Q: What surface of the target does this antibody Fv cover? The target is a bacterial WYL domain-containing protein, or possibly one domain of it.

Target sequence: MLPNTIQLISQAIKEKRCIAVRYHDQRQIRVVEPHAVYTDERGELVMDGYQTRGHSASGRPPPFWRPFRMSKITAVSVLKETFQPRVAEGFSANRLKYRSGLVAIVQDSQPAFAYVYPAQTTEIGPHLPDGLRR

Starting binder: VH: QVQLVQSGAEVKKPGASVKVSCKASGYTFLDHWIHWVRQAPGQGLEWMGRILPIINITKYAPRLQDRVTMTRDTSTSTVYMELSSLRSEDTAVYYCARGLRVYTKDNTGLDYWGQGTTVTVSS VL: DVVMTQSPLSLPVTLGQPASISCKSSQSLQDDEGINYLNWFQQRPGQSPRRLIYKASNRSSGVPDRFSGSGSGTDFTLKISRVEAEDVGVYYCMQDDKRPFTFGQGTRLEIK

In silico complex, binder last:
């Protein structure tokens, strides 16, 4: 269990950097392009990643999309290698799963006016009763 | 020993706001969702929403989302629920409860509850 | 919203006898791994709710083994094998699969 995994992966998303992860009970490393971190309906943290290299339990060779349950990530390192959003491979920021509980998502443009995902870190104002965060 | 200790009873007039606190101890505060659940007199339980302290993300029940705000103070391990534009039907006991830990594979939420805070809204 | 329907709403039981409470959801609470997101709570008179069962069948720590949960999908049951005086209170099922999370109406257990 890695207590800073959210922050590391969110930073990699902001910088568009690849990550190396160890997943579940497996020792082998996966190289992943992290595109989004969000909470699912149940409140579990999920990272949508495009895996470019490494282990696959199903035997499917990379590259492929995978929703990584962040509770199952046992090691993470942010790599120097960078990526561009995999729009041609199916990434869209408009998917319904990203509307609720979004933590971080890749941007094509500068993040200066980017989504305020954790309300605390980029607050334009305090948490508002008028529901802007909905 | 996990504890959730809530602020004391409140009496409010219609149209006012109330802010209830919930101080957590005995566990890793940042890693667990905290939920708010209320119970009107003689009634069942209604989920109001939740907050995840580590990243300050909230989700509210649609019925209440225009009037409820949840916040936290990580330095005191405390969450707050504020309900505005109070009506008589908001009279209830308000509970905080510990939710899912986001770094574990095998647990779900609402395992520890605060003692409850009675909020009475009357003219 | 997922509607949770409990039956019976009132359950008088003789001490030492079994009790059974049904909870039905308007939508399946089972995920693609077979996990059912259904919880059971006990609220003794004047107290906060206490979780008894999570994920349909797992007892919370400190809950006596006379309490058991079963069921899947939309149909769930809480059983008490031998009712004791301390079991008096209201029992609620709750789903934590789909927001907003919702509770059943409650089942009041009383000793005859």
């Amino acid at each position: 269990m890695l207590p800073n995994t959210i922050q590391l992966i969110s930073q990699a998303i902001k910088e568009k950097r690849c990550i190396a992860v160890r997943y579940h009970d497996q020792r082998q490393i996966r190289v992943v392009e992290p595109h989004a971190v969000y909470t699912d309906e149940r409140g579990e943290l999920v990272m949508d990643g495009y895996q470019t290299r490494g282990h696959s339990a199903s035997g499917r060779p990379p590259p492929f999309w995978r929703p990584f349950r962040m509770s199952k990530i046992t090691a993470v390192s942010v790599l120097k290698e960078t990526f561009q959003p995999r729009v041609a491979e199916g990434f869209s920021a408009n998917r319904l799963k990203y509307r609720s509980g979004l933590v971080a998502i890749v941007q094509d443009s500068q993040p200066a006016f980017a989504y305020v995902y954790p309300a605390q870190t980029t607050e334009i104002g305090p948490h508002l009763p008028d529901g802007l965060r909905r | 020993q996990v504890q959730l200790v809530q602020s004391g009873a409140e009496v409010k007039k219609p149209g006012a706001s109330v802010k209830v606190s919930c101080k957590a101890s005995g566990y890793t505060f940042l890693d667990h969702w905290i939920h708010w659940v209320r119970q009107a007199p003689g009634q069942g339980l209604e989920w109001m929403g939740r907050i995840l302290p580590i990243i300050n993300i909230t989700k509210y029940a649609p019925r209440l989302q225009d009037r409820v705000t949840m916040t936290r103070d990580t330095s005191t391990s405390t969450v707050y629920m504020e309900l505005s534009s109070l009506r008589s039907e908001d009279t209830a006991v308000y509970y905080c409860a510990r939710g899912l830990r986001v770094y574990t594979k095998d647990n779900t939420g609402l395992d520890y509850w605060g003692q409850g805070t009675t909020v009475t809204v009357s003219s | 919203d997922v509607v949770m329907t409990q039956s019976p709403l009132s359950l008088p039981v003789t001490l030492g006898q079994p009790a059974s409470i049904s909870c039905k959801s308007s939508q399946s609470l089972q995920d693609d791994e077979g996990i059912n997101y259904l919880n059971w709570f006990q609220q003794r008179p004047g107290q906060s709710p206490r979780r008894l069962i999570y994920k349909a069948s797992n007892r919370s720590s400190g809950v006596p083994d006379r309490f058991s949960g079963s069921g899947s999908g939309t149909d769930f049951t809480l059983k008490i094998s031998r009712v004791e005086a301390e079991d008096v209170g209201v029992y609620y099922c709750m789903q934590d699969d789909k927001r907003p999370f919702t509770f059943g109406q409650g089942t009041r257990l009383e000793i005859k």

A: It covers the strands and turn from Thr39 to Leu45, the N-terminal residues up to Ile6, and a stretch from Ser100 to Val103. All structures and binding effects here are computed predictions, not laboratory measurements. Binder residues carry HC or LC for the heavy or light chain, numbered sequentially along each sequence shown; unlabelled residues are the target's.

Q: What happens with HC p.Ile54Glu + HC p.Ile55Gln?

A: This step is predicted to weaken binding, so the start remains the running best. There, HC Ile55 rests against Val103 and HC Ile54 grazes Pro3. The variant cannot be placed reliably. Polar side chains may suit these nonpolar neighbours poorly, though either edit could be responsible.

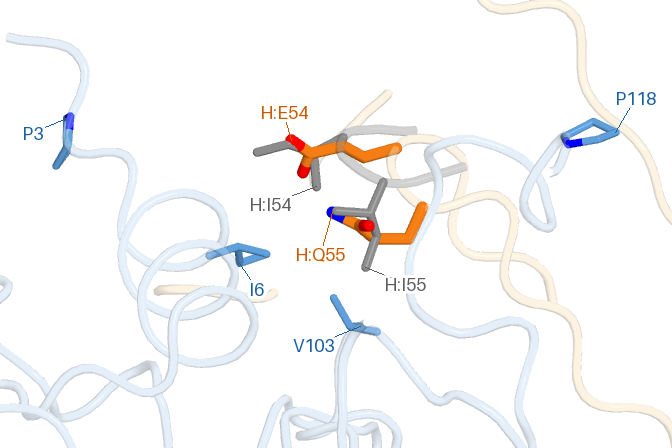
HC p.Ile54Glu + HC p.Ile55Gln, with old side chains in gray, new ones in orange, and target residues including Pro3 and Val103 in blue. Throughout, dashed lines are the polar contacts of just the one model drawn; some don't hold up in repeat predictions, and the text doesn't count them.

Q: And HC p.Ile55Tyr + LC p.Tyr37Ser?

A: The modelled interface improves, making this the running best. HC Tyr55 keeps the contact with Val103, now using a broader side chain. LC Ser37 hydrogen-bonds to Arg42 where the tyrosine lay against it. The binder shifts, and Arg42 gains a salt bridge with LC Asp31 and a hydrogen bond to the LC Leu29 backbone, while LC Arg99 loses its bond to Ser100. Neither edit can be credited alone.

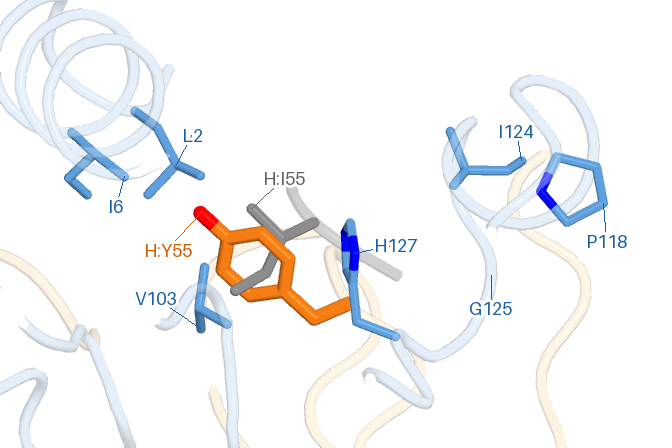
HC p.Ile55Tyr, with target residues including Leu2, Ile6 and Val103.

Q: How does HC p.Ile54Thr + HC p.Tyr103Phe compare?

A: It is expected to be a weaker binder and is dropped. HC Ile54 lies against Leu2 in the running best, whereas the smaller, more polar threonine finds no lasting partner. HC Phe103 keeps Met1 and Ile6 but trades Leu2 and Pro3 for Leu45. Thinner coverage of the N-terminus may be the cost, even though HC Tyr55 now reaches Ile6.

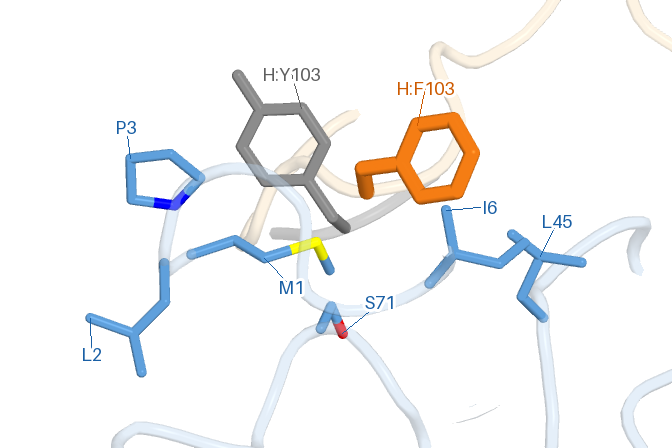
HC p.Tyr103Phe among target Met1, Leu2, Pro3, Ile6 and Leu45.

Q: What about HC p.Asn56Ser + LC p.Asp97Glu?

A: The pair is predicted to destabilize the complex and is not kept. Neither side chain at HC 56 holds a steady contact. LC Glu97 preserves the aspartate's salt bridge with Arg42, but the bond between Arg42 and the LC Leu29 backbone disappears. Perhaps the longer acid holds the arginine in a different position.

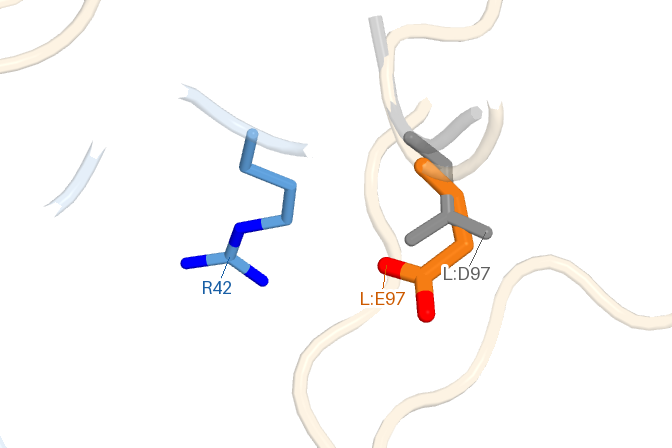
LC p.Asp97Glu beside target Arg42.

Q: What follows from HC p.Asp31Ile + HC p.Val102Thr?

A: The modelled interface deteriorates sharply, and the running best stands. Beforehand, HC Val102 sits against Leu45 and HC Asp31 only brushes Met1; afterwards, no dependable binding position emerges. Threonine resembles valine in shape but would bring a hydroxyl to a hydrophobic contact, a plausible cause that this pair does not isolate.

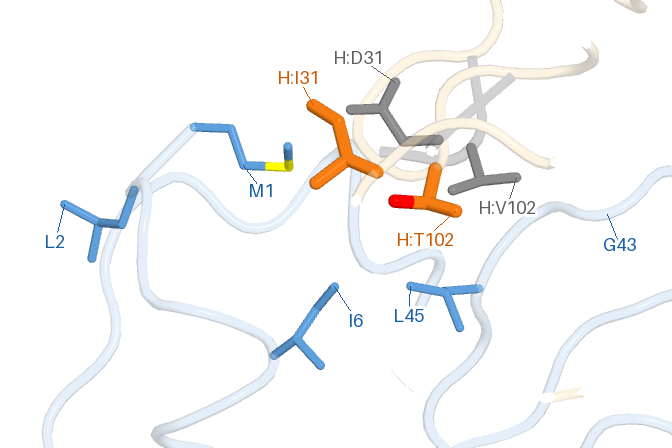
HC p.Asp31Ile + HC p.Val102Thr, with target residues including Met1 and Leu45.

Q: And HC p.Asn56Glu + LC p.Ser37Trp?

A: These edits are predicted to weaken binding, so both are set aside. HC 56 still has no stable partner. LC Trp37 leans on Arg42 in place of the serine's hydrogen bond, and Arg42 loses its bond to LC Leu29 and its packing with LC Asp31. The bulky indole may crowd that arrangement.

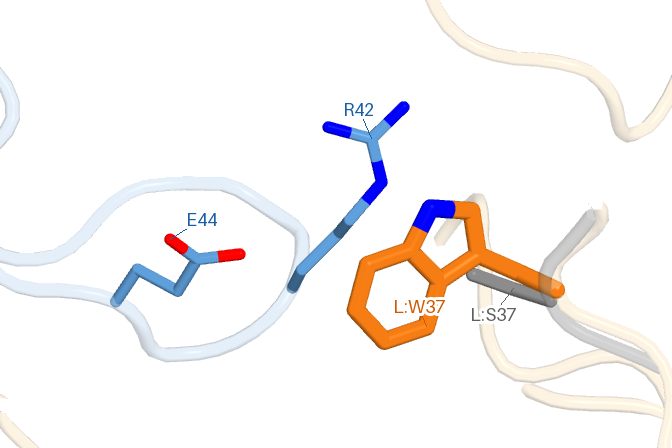
LC p.Ser37Trp near target Arg42 and Glu44, with the old binder laid onto the new pose.

Q: How does HC p.Ile57Trp + LC p.Asp97Glu fare?

A: It is expected to be a much weaker binder and is discarded. In the running best, HC Ile57 lies on Gly101 and LC Asp97 pairs with Arg42, but the variant's placement is too uncertain to read. Packing against glycine means approaching the backbone closely, so tryptophan may not fit. The glutamate could also contribute.

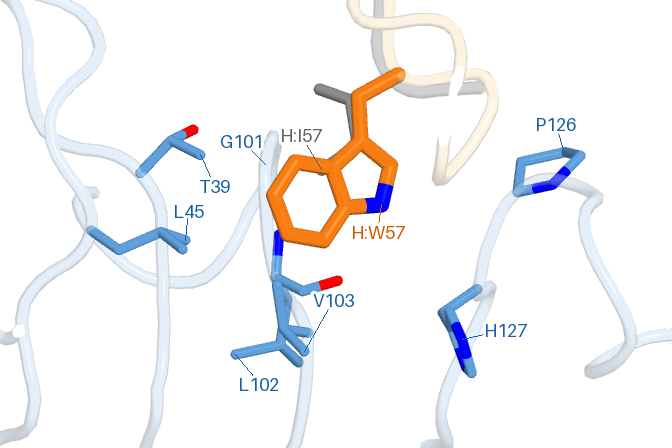
HC p.Ile57Trp near target Gly101, Leu102 and Val103, with the variant laid onto the earlier design's pose.

Q: What does HC p.Trp33Thr + LC p.Phe101His do?

A: It is predicted to destabilize the complex severely and goes no further. HC Trp33 covers Thr39 and Gly43 and hydrogen-bonds to the Gly43 backbone, while LC Phe101 just skims Glu41. No trustworthy pose remains. Threonine is probably too small to replace the indole's flat face and hydrogen bond, although the histidine's share is unknown.

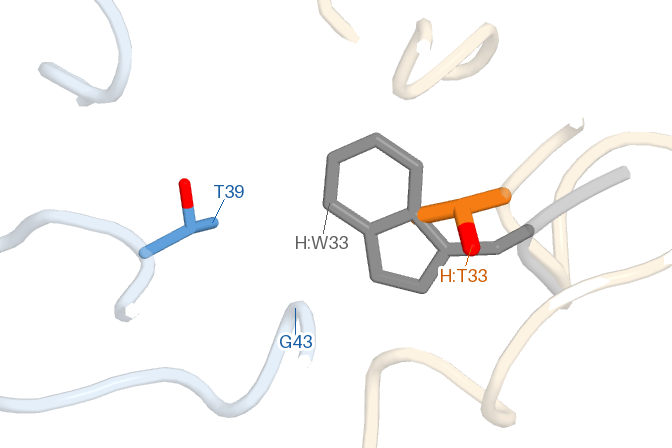
HC p.Trp33Thr beside target Thr39 and Gly43.

Q: And LC p.Asp97Gln + LC p.Arg99Ala?

A: This step is predicted to strengthen binding and becomes the running best. LC Gln97 gives up the salt bridge with Arg42 and only grazes the turn. LC Ala99 loses the arginine's packing and salt bridge with Glu41 but keeps its own backbone bond to that residue. Hydrogen bonds from HC Arg50 and LC Leu29 to Arg42, and from HC Lys59 to Ser100, also go. These losses do not explain the gain.

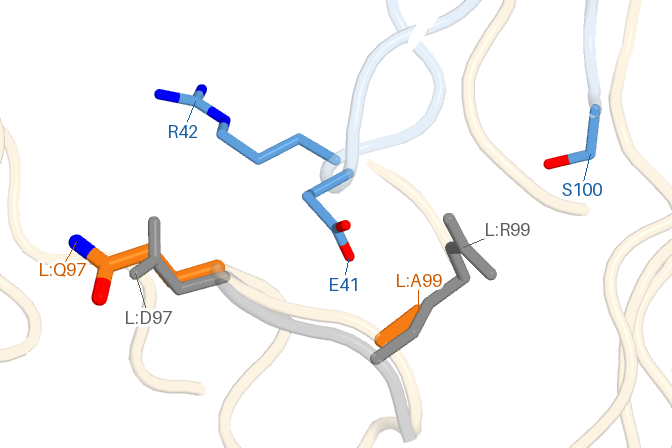
LC p.Asp97Gln + LC p.Arg99Ala, with target Glu41, Arg42 and Ser100.

Q: What comes of HC p.Ile57Val + LC p.Asp96Asn?

A: The modelled interface deteriorates, so neither edit stays. HC Val57 still meets Gly101, and LC 96 barely reaches Arg42 as either acid or amide. HC Tyr55 picks up Ile6 while HC Tyr103 lets go of Leu2. Such small changes offer no clear cause.

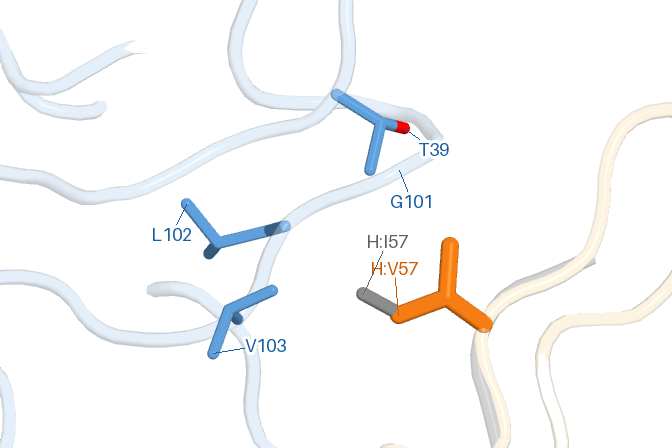
HC p.Ile57Val near target Thr39 and Gly101, with the old binder laid onto the new pose.

Q: What about HC p.Arg50Leu + HC p.Lys59Arg?

A: The combination is predicted to weaken binding greatly and is rejected. HC Arg50 hydrogen-bonds to the backbone of Asp40 and Glu41, which a leucine side chain cannot do. HC Arg59, like the lysine, makes only glancing contact, so an arginine there appears to be no substitute. HC Tyr103 also loses Leu2, and LC Asp31 its salt bridge with Arg69.

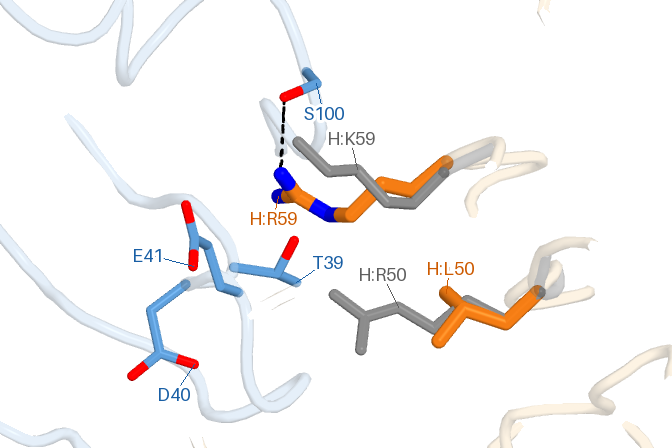
HC p.Arg50Leu + HC p.Lys59Arg near target Asp40, Glu41 and Ser100, with the old binder laid onto the new pose.

Q: How does HC p.Tyr103Phe + LC p.Phe101Tyr turn out?

A: Predicted binding is essentially unchanged, and the running best stays. Without its hydroxyl, the HC 103 ring keeps Leu2 and Ile6 and exchanges Pro3 for Leu45. With a hydroxyl added, LC 101 goes from resting on Arg42 to hydrogen-bonding with the backbone of Glu41 and Arg42. The edits may each be neutral, or they may cancel.

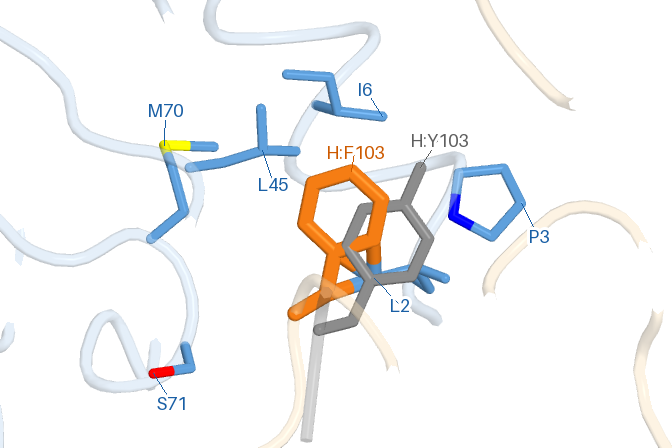
HC p.Tyr103Phe, with target residues including Leu2, Pro3, Ile6 and Leu45.

Q: And HC p.Tyr103Phe + LC p.Ser37Tyr?

A: This variant is expected to be a stronger binder and takes over as the running best. HC Phe103 leaves Leu2 and Pro3 for Met1 and Leu45, keeping Ile6. The restored LC Tyr37 lies against Arg42, which the serine hardly touches by this stage. LC Asp96 replaces LC Asp31 as the salt-bridge partner of Arg42 and adds a backbone hydrogen bond. LC Glu33 bonds to His24, while it and LC Asp32 release Arg69. Since an earlier gain comes with removing LC Tyr37, its value may depend on its surroundings.

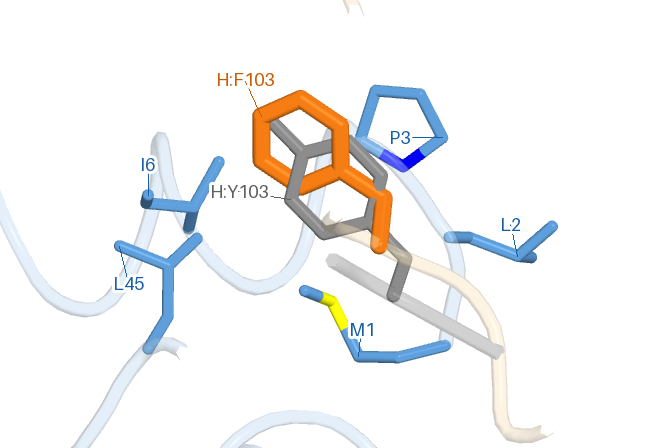
HC p.Tyr103Phe amid target Met1, Leu2, Pro3, Ile6 and Leu45.

Q: What is the effect of HC p.Leu100Trp + HC p.Asn107Ile?

A: The modelled interface deteriorates badly, and both edits are dropped. HC Leu100 fits against Arg42 and Gly43, whereas tryptophan sits over Gly43 and Glu44. HC Ile107 still touches Glu44 but lacks the asparagine's hydrogen bond to it and the backbone bond to Arg42. LC Asp96 loses Arg42 as well. New links from LC Gln97 to Arg42 and LC Glu33 to Arg69 apparently cannot make up for the disturbed fit around the turn.

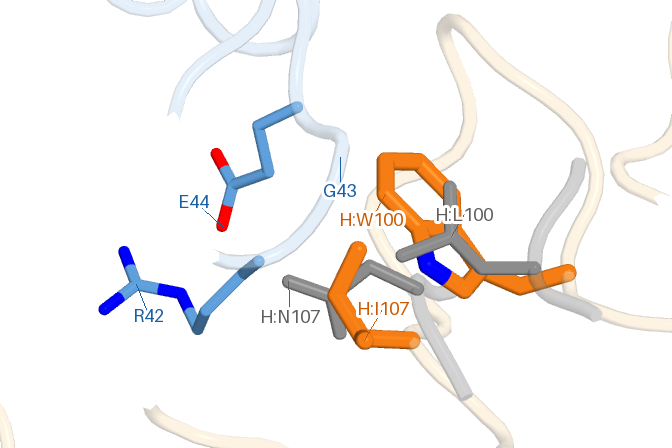
HC p.Leu100Trp + HC p.Asn107Ile beside target Arg42, Gly43 and Glu44.

Q: What happens with HC p.Thr104Ala + LC p.Asp96Asn?

A: The complex is predicted to be about as stable as before, so the running best is retained. HC 104 merely brushes Ser71 either way. Neutral LC Asn96 loses the salt bridge and backbone bond to Arg42, but LC Gln97 gains a hydrogen bond to that arginine, which may compensate.

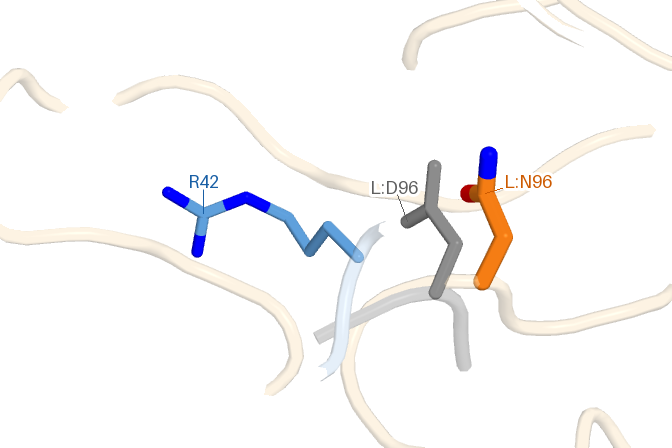
LC p.Asp96Asn next to target Arg42.

Q: And HC p.Lys59Pro + LC p.Tyr37Gln?

A: This is expected to be a far weaker binder and is not carried forward. HC Pro59 loses the lysine's faint touch on Ser100, and LC Gln37 still lies against Arg42, adding a hydrogen bond. Despite other new polar contacts, HC Leu100 loses Gly43, LC Glu33 loses His24, and LC Asp96 loses its salt bridge with Arg42. Proline may distort the binder's backbone, or glutamine may rearrange the residues around Arg42.

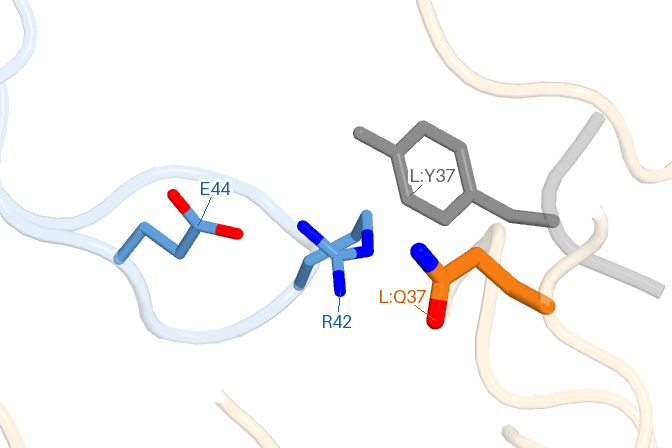
LC p.Tyr37Gln, with target Arg42 and Glu44.

Q: Which design ranks best overall?

A: The one carrying HC p.Ile55Tyr + HC p.Tyr103Phe + LC p.Asp97Gln + LC p.Arg99Ala, with LC Tyr37 as in the start. It is expected to be a much stronger binder than the start, and its interface is modelled with confidence.

Its sequence: VH: QVQLVQSGAEVKKPGASVKVSCKASGYTFLDHWIHWVRQAPGQGLEWMGRILPIYNITKYAPRLQDRVTMTRDTSTSTVYMELSSLRSEDTAVYYCARGLRVFTKDNTGLDYWGQGTTVTVSS VL: DVVMTQSPLSLPVTLGQPASISCKSSQSLQDDEGINYLNWFQQRPGQSPRRLIYKASNRSSGVPDRFSGSGSGTDFTLKISRVEAEDVGVYYCMQDQKAPFTFGQGTRLEIK

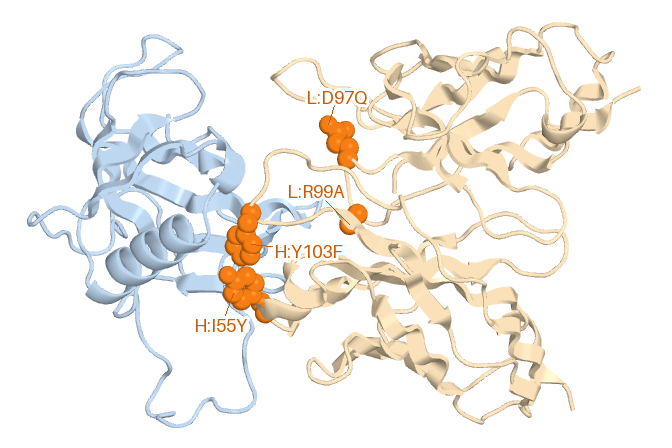
The whole final complex, with the target in pale blue, the binder in pale orange, and side chains that differ from the start as orange spheres.

Q: So what does this target want from a binder?

A: The predictions favor a close grip on the turn around Arg42, though paired edits make each position's role an inference. HC Trp33 and HC Arg50 donate hydrogen bonds to its backbone, HC Leu100 supplies a medium-sized nonpolar contact, and polar HC Asn107 bonds to Glu44. Arg42 itself meets the rings of LC Tyr37 and LC Phe101 and a polar partner, here LC Asp96. Individual salt bridges seem dispensable, and neutral glutamine and small alanine are favored together at LC 97 and LC 99.

Beside the turn, the predictions favor hydrophobic cover: rings at HC 55 for Val103 and at HC 103 for Met1, Ile6 and Leu45, with branched HC Ile57 on Gly101 and HC Val102 on Leu45. They argue against polar replacements at HC 54 and HC 102, tryptophan at HC 57, HC 100 or LC 37, glutamate at LC 97, proline at HC 59, and giving up the side chains at HC 33 and HC 50 that hold the target's backbone.